The target is a bacterial glyceraldehyde 3-phosphate dehydrogenase NAD(P) binding domain-containing protein.

Target sequence: MLLMLMQHWREIVKIAINGFGRIGRSVFRILNNRENIDVVAINDIFDKGALTYLLKYDTVMGRFPEEVPLEGDILKTQSQSVKLLAELIQHLYLGRN

Starting minibinder: QSPSERRIERLNLEIVERAIKLLEKGKVTPKDRPRFSETIGPKDDVIVLTFDENGNFAIRRVN

Structure prediction before any mutation:
């Protein structure tokens, strides 16, 4: 019964983060704590190991409170399995079309 | 943690909550992201949050 009420109450939102600088990492930490959110991908051209390290040891937000293993291209937390992508994305989206 | 660092953290939270509320209301900007959506799968209902170094962000829905 309780699980059915929680299912009825919430929709799972799938999110991809494009840009994993300080702001993107801060947003990930917030999203990682939300039960109705799946972070399915992170896109950044920086080295995947470096991105994982910067998430773990952010000087502003402090140490990430759990292990963050990188298994191939998958960054894992207790609640998330995130595919790391390195696609070149044009910032020219300013036009919106 | 400095006061300016706490303000940045609060702004990031505000950005995420605003983005979620806009998506829940169906107010999503049309997108031009075929390369990124092709990489994560075109049939996934995914919301893309794009952040730049100036604190601006954009919200796009894949498909």
């Amino acid at each position: 019964m309780l699980l059915m009420l929680m299912q009825h109450w919430r929709e799972i939102v799938k999110i991809a983060i494009n840009g994993f600088g300080r702001i993107g990492r801060s947003v990930f930490r917030i999203l990682n704590n939300r039960e109705n959110i799946d972070v399915v991908a992170i896109n950044d051209i920086f080295d995947k190991g470096a991105l994982t390290y910067l998430l773990k040891y952010d000087t502003v937000m402090g140490r990430f409170p759990e292990e963050v293993p990188l298994e191939g291209d998958i960054l894992k937390t207790q609640s998330q399995s995130v595919k790391l992508l390195a696609e070149l994305i044009q910032h020219l989206y300013l036009g919106r079309n | 943690q400095s006061p300016s660092e706490r303000r940045i953290e609060r702004l990031n939270l505000e950005i995420v909550e605003r983005a979620i509320k806009l998506l829940e209301k169906g107010k999503v900007t049309p997108k031009d992201r075929p390369r990124f959506s092709e990489t994560i799968g075109p049939k996934d209902d995914v919301i893309v949050l794009t952040f730049d170094e100036n604190g601006n962000f954009a919200i796009r829905r894949v498909n």

Every structure and binding effect described here is computed, not measured.

## Variant 1: E24F

The starting design is the first template, the best design so far against which a variant is judged. Its Glu24, in helix 1, has no steady contact with the target. With E24F in place, predicted binding is about the same. The variant cannot be placed confidently, so the ring's role is unclear, and the change is dropped.

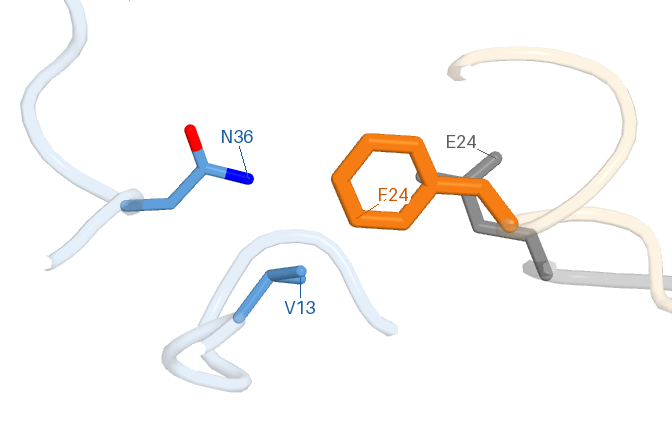
E24F with target Val13 and Asn36, showing the old side chain in gray, the new one in orange and target residues in blue. Here and below, any dashes link polar atoms that lie close in one sampled model; only those that persist from model to model count as bonds in the text.

## Variant 2: L13W and R35Y

Binder Leu13, in helix 1, rests against target Ile30, while loop residue Arg35 has no steady partner. Predicted binding after L13W and R35Y is essentially the same. Trp13 touches target Ile30 and Arg34, and Tyr35 stays unengaged. The added contact brings no evident net benefit, so the template stands.

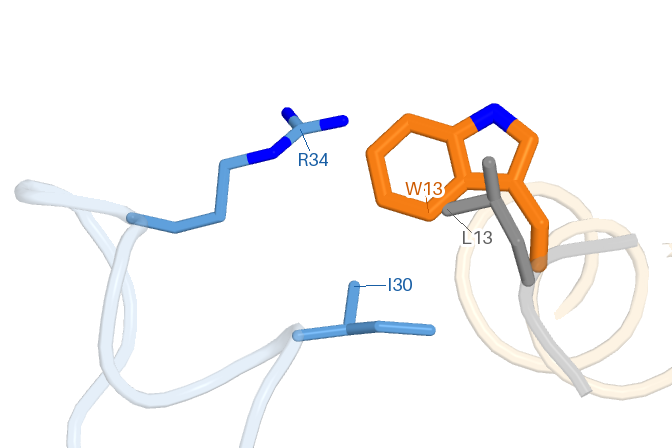
L13W with target Ile30 and Arg34.

## Variant 3: R60Y

Arg60, in the binder's second strand, makes no lasting target contact. In the R60Y variant, the binder's modelled hold is stronger. Tyr60 meets target Tyr93, and this aromatic pairing may outweigh the loss of a salt bridge to target Arg34 and a hydrogen bond to target Glu87. Binder Ile47 also gains contact with target Ile15. R60Y joins the template.

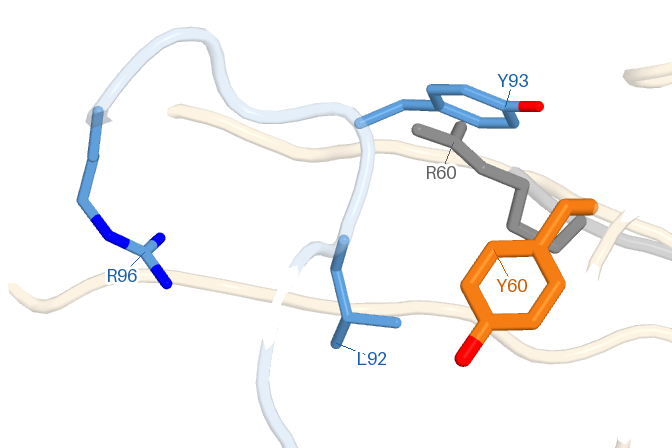
R60Y with target Leu92, Tyr93 and Arg96.

## Variant 4: Y60I

Y60I replaces the ring touching target Tyr93 with a branched aliphatic side chain. Against the template, predicted binding is far weaker. No reliable pose emerges, but the result suggests that hydrophobicity alone cannot replace tyrosine's reach or flat face. Tyr60 stays.

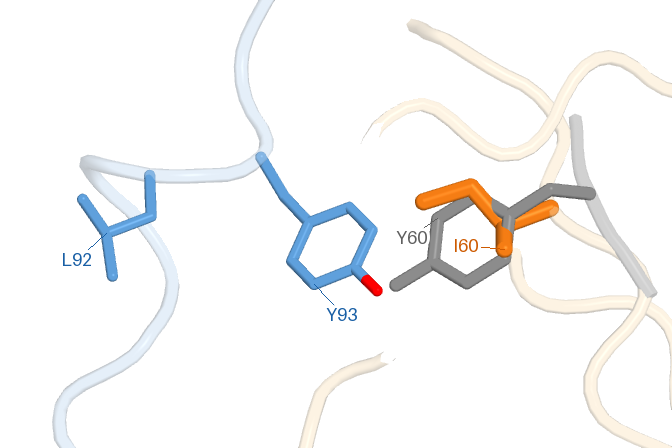
Y60I with target Leu92 and Tyr93.

## Variant 5: E9R and T50V

Binder Glu9, in helix 1, touches target Met61, and Thr50, in strand 1, touches target Asn18. According to the structural model, E9R and T50V together increase binding.

Arg9 lies against target Val60 and Met61, while Val50 keeps Asn18 and adds target Leu92 and Leu94. Trading threonine's hydroxyl for a methyl plausibly suits those leucines, though neither change is tested alone. Both are carried forward.

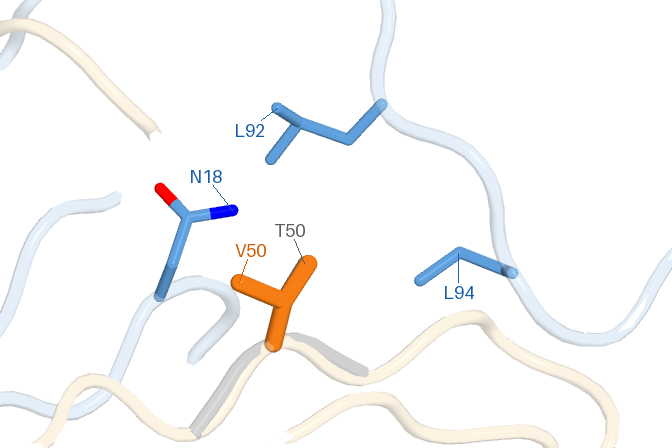
T50V with target Asn18, Leu92 and Leu94.

## Variant 6: N12Y and F36K

Binder Asn12, in helix 1, contacts target Ile23, and Phe36, in helix 2, contacts target Asn43, Glu87 and Ile89. With N12Y and F36K in place, computed binding is far weaker than for the template, and the pose is uncertain. Lysine may be a poor substitute for the ring's packing, or tyrosine may crowd helix 1. Neither is kept.

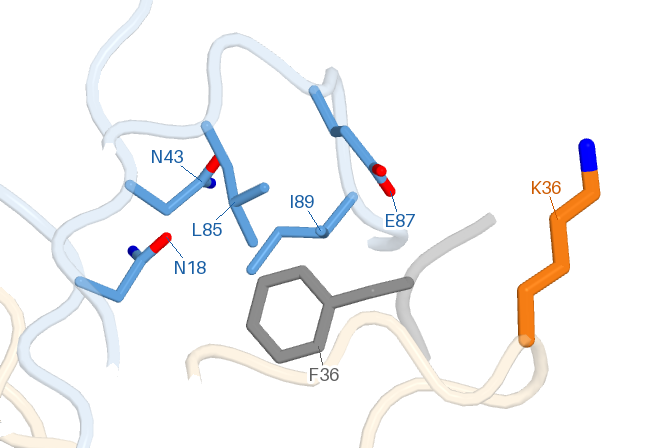
F36K, laid onto the template's pose, with target Asn43, Glu87 and Ile89.

## Variant 7: D52M and N56Y

Binder Asp52, in strand 1, sits against target Leu94, which Asn56 in strand 2 only grazes. Binding after D52M and N56Y is predicted to be far weaker, with no dependable pose to explain why. Aspartate and asparagine often support tight turns, so the link between the strands may suffer. The template keeps both.

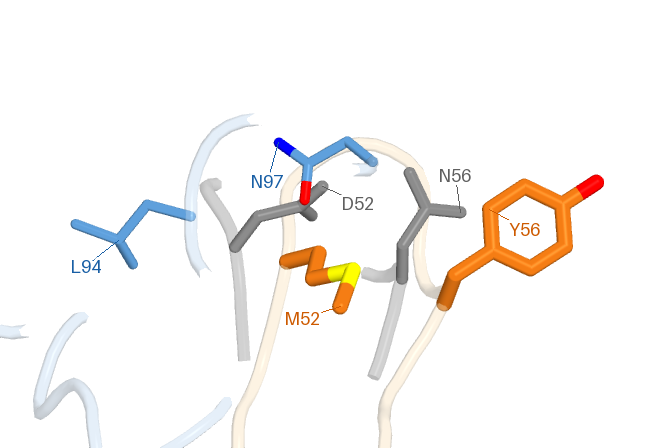
N56Y and D52M with target Leu94 and Asn97.

## Variant 8: V50L

Binder Val50 touches target Asn18, Leu92 and Leu94. In the V50L variant, the predicted hold is weaker. Leu50 retains Asn18 and Leu94 but loses Leu92, as do binder Pro34 and Tyr60. Valine's compact, strand-friendly shape seems to fit better, and it stays.

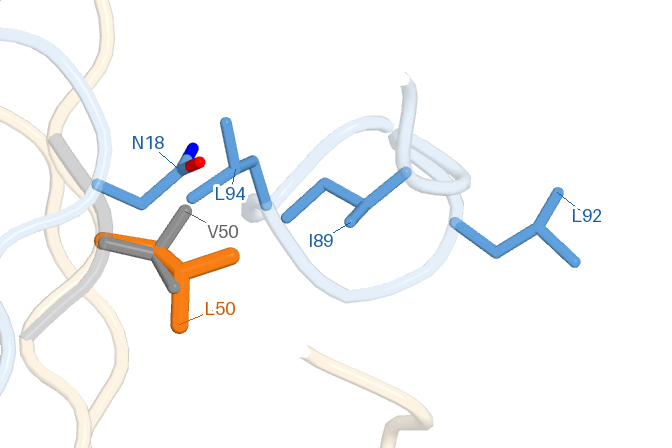
V50L with target Asn18, Ile89, Leu92 and Leu94.

## Variant 9: I20A and F51R

Binder Ile20, in helix 1, touches target Leu31. Phe51, in strand 1, nestles among target Ile17, Ile23, Gly24 and Val27, and shares a backbone hydrogen bond with Asn18. Compared with the template, I20A with F51R gives far weaker predicted binding and no trustworthy pose. A charge in that nonpolar pocket is a likely cost, although trimming Ile20 could also matter. Both are discarded.

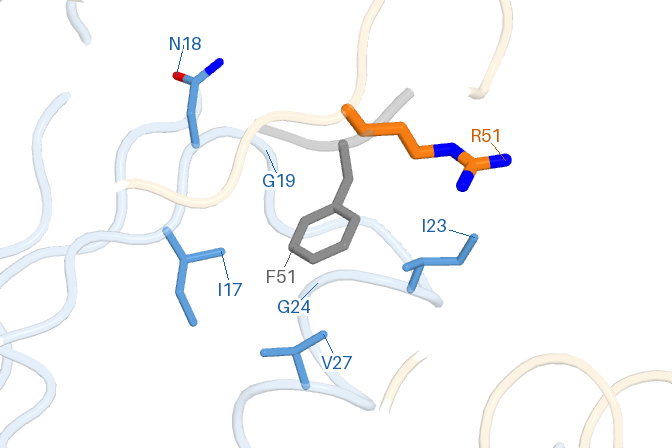
F51R with target Ile17, Ile23, Gly24 and Val27.

## Variant 10: I40L and P42V

Binder Ile40, in helix 2, only brushes target Ala16 and Val40, and loop residue Pro42 has no steady contact. The model has I40L and P42V increasing binding.

Leu40 settles against target Asn43, Leu85, Glu87 and Ile89, while Val42 lightly touches target Ala16 and Ala41. Leucine's shape may suit this patch, and removing proline may let the loop adjust. Both enter the template.

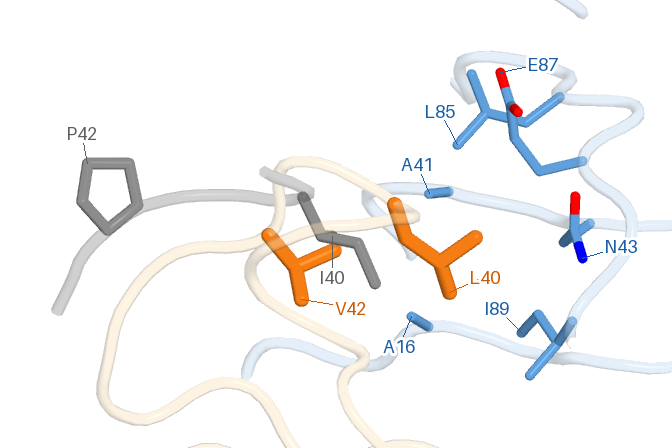
I40L and P42V, with the old binder laid onto the new pose, alongside target Ala16, Ala41, Asn43, Leu85, Glu87 and Ile89.

## Variant 11: F57Y

Binder Phe57, in strand 2, skims target Leu94. With F57Y in place, binding is expected to be weaker. Tyr57 reaches target Asn97 and the pose shifts, parting binder Arg9, Asn12 and Leu13 from target Val60, Ile23 and Met61, respectively. New contacts, including a hydrogen bond to target Ser26, apparently fail to compensate. Phe57 remains.

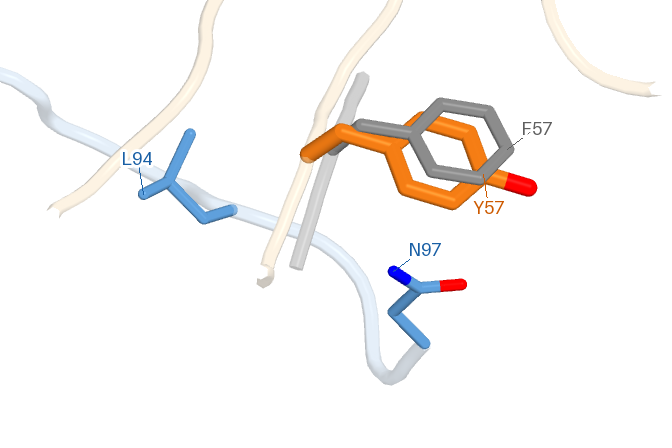
F57Y with target Leu94 and Asn97.

## Variant 12: V48M and L49Y

In binder strand 1, Val48 touches target Ala16, while Leu49 touches target Ile15 and forms backbone hydrogen bonds with Ala16 and Asn18. Computed binding after V48M and L49Y is far weaker, and the binder finds no convincing placement. Larger side chains may keep the backbones from pairing. The template is unchanged.

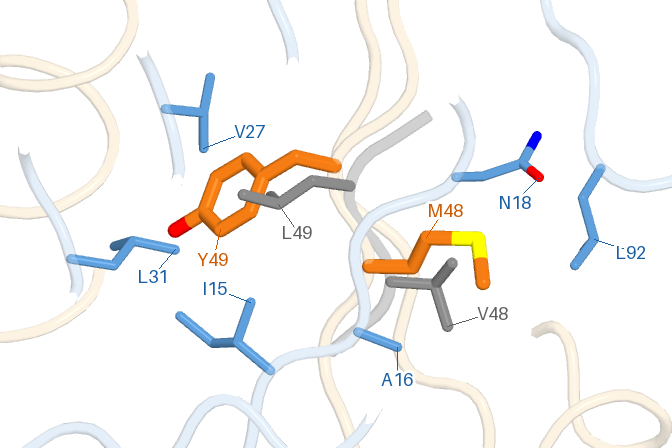
L49Y and V48M with target Ile15, Ala16, Asn18, Val27, Leu31 and Leu92.

## Variant 13: V16A

Binder Val16, in helix 1, contacts target Ile23, Ser26 and Val27. In the V16A variant, the modelled hold is stronger. Ala16 keeps Ser26 and Val27, while binder Ile20 gains target Val27 and binder Ile8 gains target Val60. A smaller side chain probably lets the helix seat more snugly. V16A is carried forward.

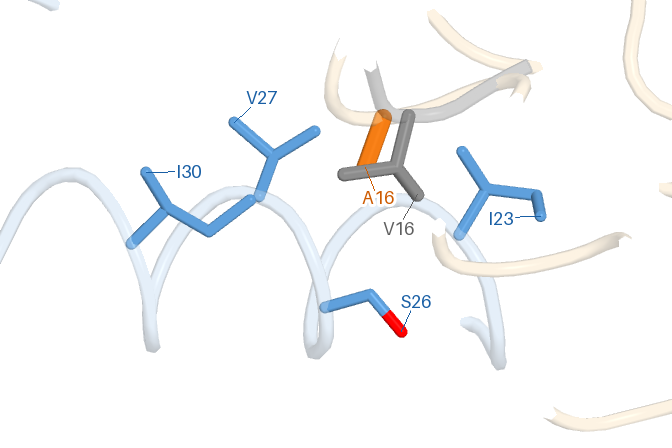
V16A with target Ile23, Ser26, Val27 and Ile30.

## Variant 14: N12V and E24Q

In the current template, Asn12 hydrogen-bonds to target Arg22 and touches Ile23, and binder Glu24 now forms a salt bridge with target Arg34. Relative to that template, N12V with E24Q is predicted to bind far more weakly.

Neither new residue holds a steady contact, the pose shifts, and contacts with target Val60 and Met61 are lost. Either polar link may have helped position helix 1. Both changes are dropped.

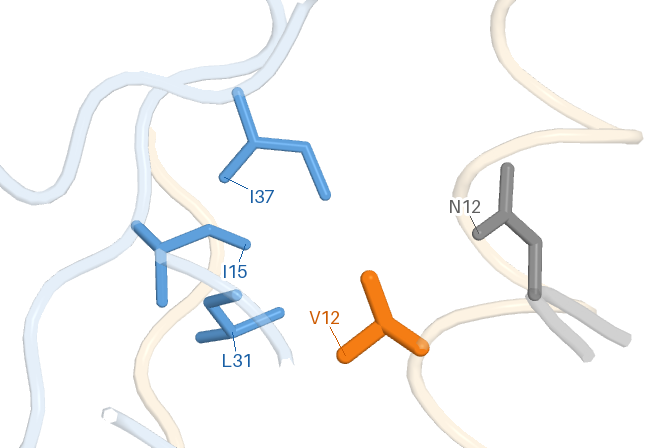
N12V, with the old binder laid onto the new pose, alongside target Ile15, Leu31 and Ile37.

## Variant 15: A16E and E24Q

Binder Ala16 lies against target Ser26 and Val27, and Glu24 pairs with target Arg34. According to the model, A16E and E24Q greatly decrease binding.

Glu16 takes over the salt bridge to Arg34, Gln24 has no steady partner, and contacts with target Val60 and Met61 disappear. The helix seems to slide to accommodate the relocated charge. E24Q is never tested alone, so its share of the loss is unknown. The template stands.

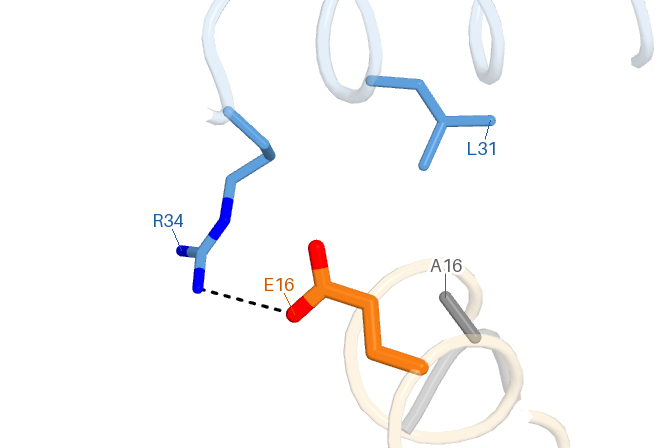
A16E, with the old binder laid onto the new pose, alongside target Leu31 and Arg34.

## Variant 16: L13I and R33S

Binder Leu13 now touches target Met61, while loop residue Arg33 has no stable contact. With L13I and R33S in place, predicted binding is about the same. Ile13 still meets Met61 and Ser33 remains unengaged, consistent with an interface that hardly changes. Neither is adopted.

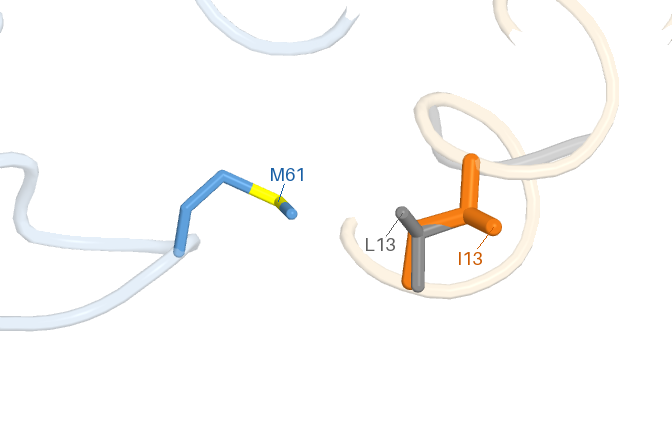
L13I with target Met61.

## Variant 17: L23T and L49I

Binder Leu23, in helix 1, and Leu49, in strand 1, both touch target Ile15. Modelled binding after L23T and L49I is weaker. Both replacements still reach Ile15 and the backbone bonds at position 49 persist, but binder Ile47 loses its contact with Ile15. Looser packing there is a possible cause, and the leucines stay.

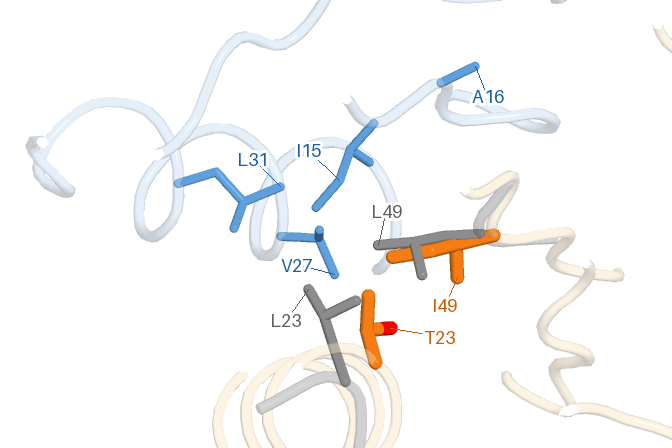
L49I and L23T with target Ile15, Ala16, Val27 and Leu31.

## What this target wants

The best design is variant 13, which carries E9R, V16A, I40L, P42V, T50V and R60Y. It is predicted to bind far better than the starting design, with a confidently modelled interface.

Final sequence: QSPSERRIRRLNLEIAERAIKLLEKGKVTPKDRPRFSETLGVKDDVIVLVFDENGNFAIYRVN

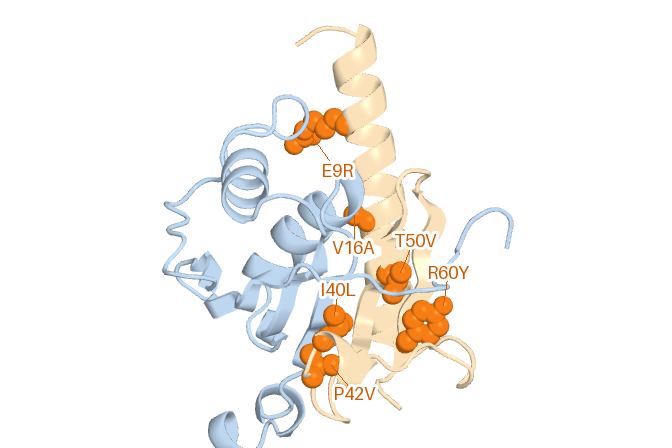
The final complex, with the target pale blue, the binder pale orange and side chains that differ from the start as orange spheres.

The predictions favor a binder strand whose Ile47, Leu49 and Phe51 pair with the backbone of target Lys14, Ala16 and Asn18. Binder Phe51 fills a nonpolar pocket, and compact Val50 reaches target Leu92 and Leu94. In helix 2, hydrophobic Phe36 and Leu40 cover the patch around target Ile89. Tyrosine is preferred to arginine or isoleucine at binder position 60, although it is not among the final design's steady contacts.

Along helix 1, they favor small Ala16 against target Ser26 and Val27, hydrophobic Ile20 and Leu23 farther along, and polar Asn12 and Glu24 to meet target Arg22 and Arg34. Binder positions 8, 9 and 13 pack around target Val60 and Met61, with position 13 tolerating other hydrophobic side chains.

They disfavor leucine at binder position 50 and tyrosine at 57. Less certainly, because these changes come in pairs, they argue against charges at 16, 36 and 51, extra bulk at 48, 49, 52 and 56, and giving up the polar links at 12 and 24.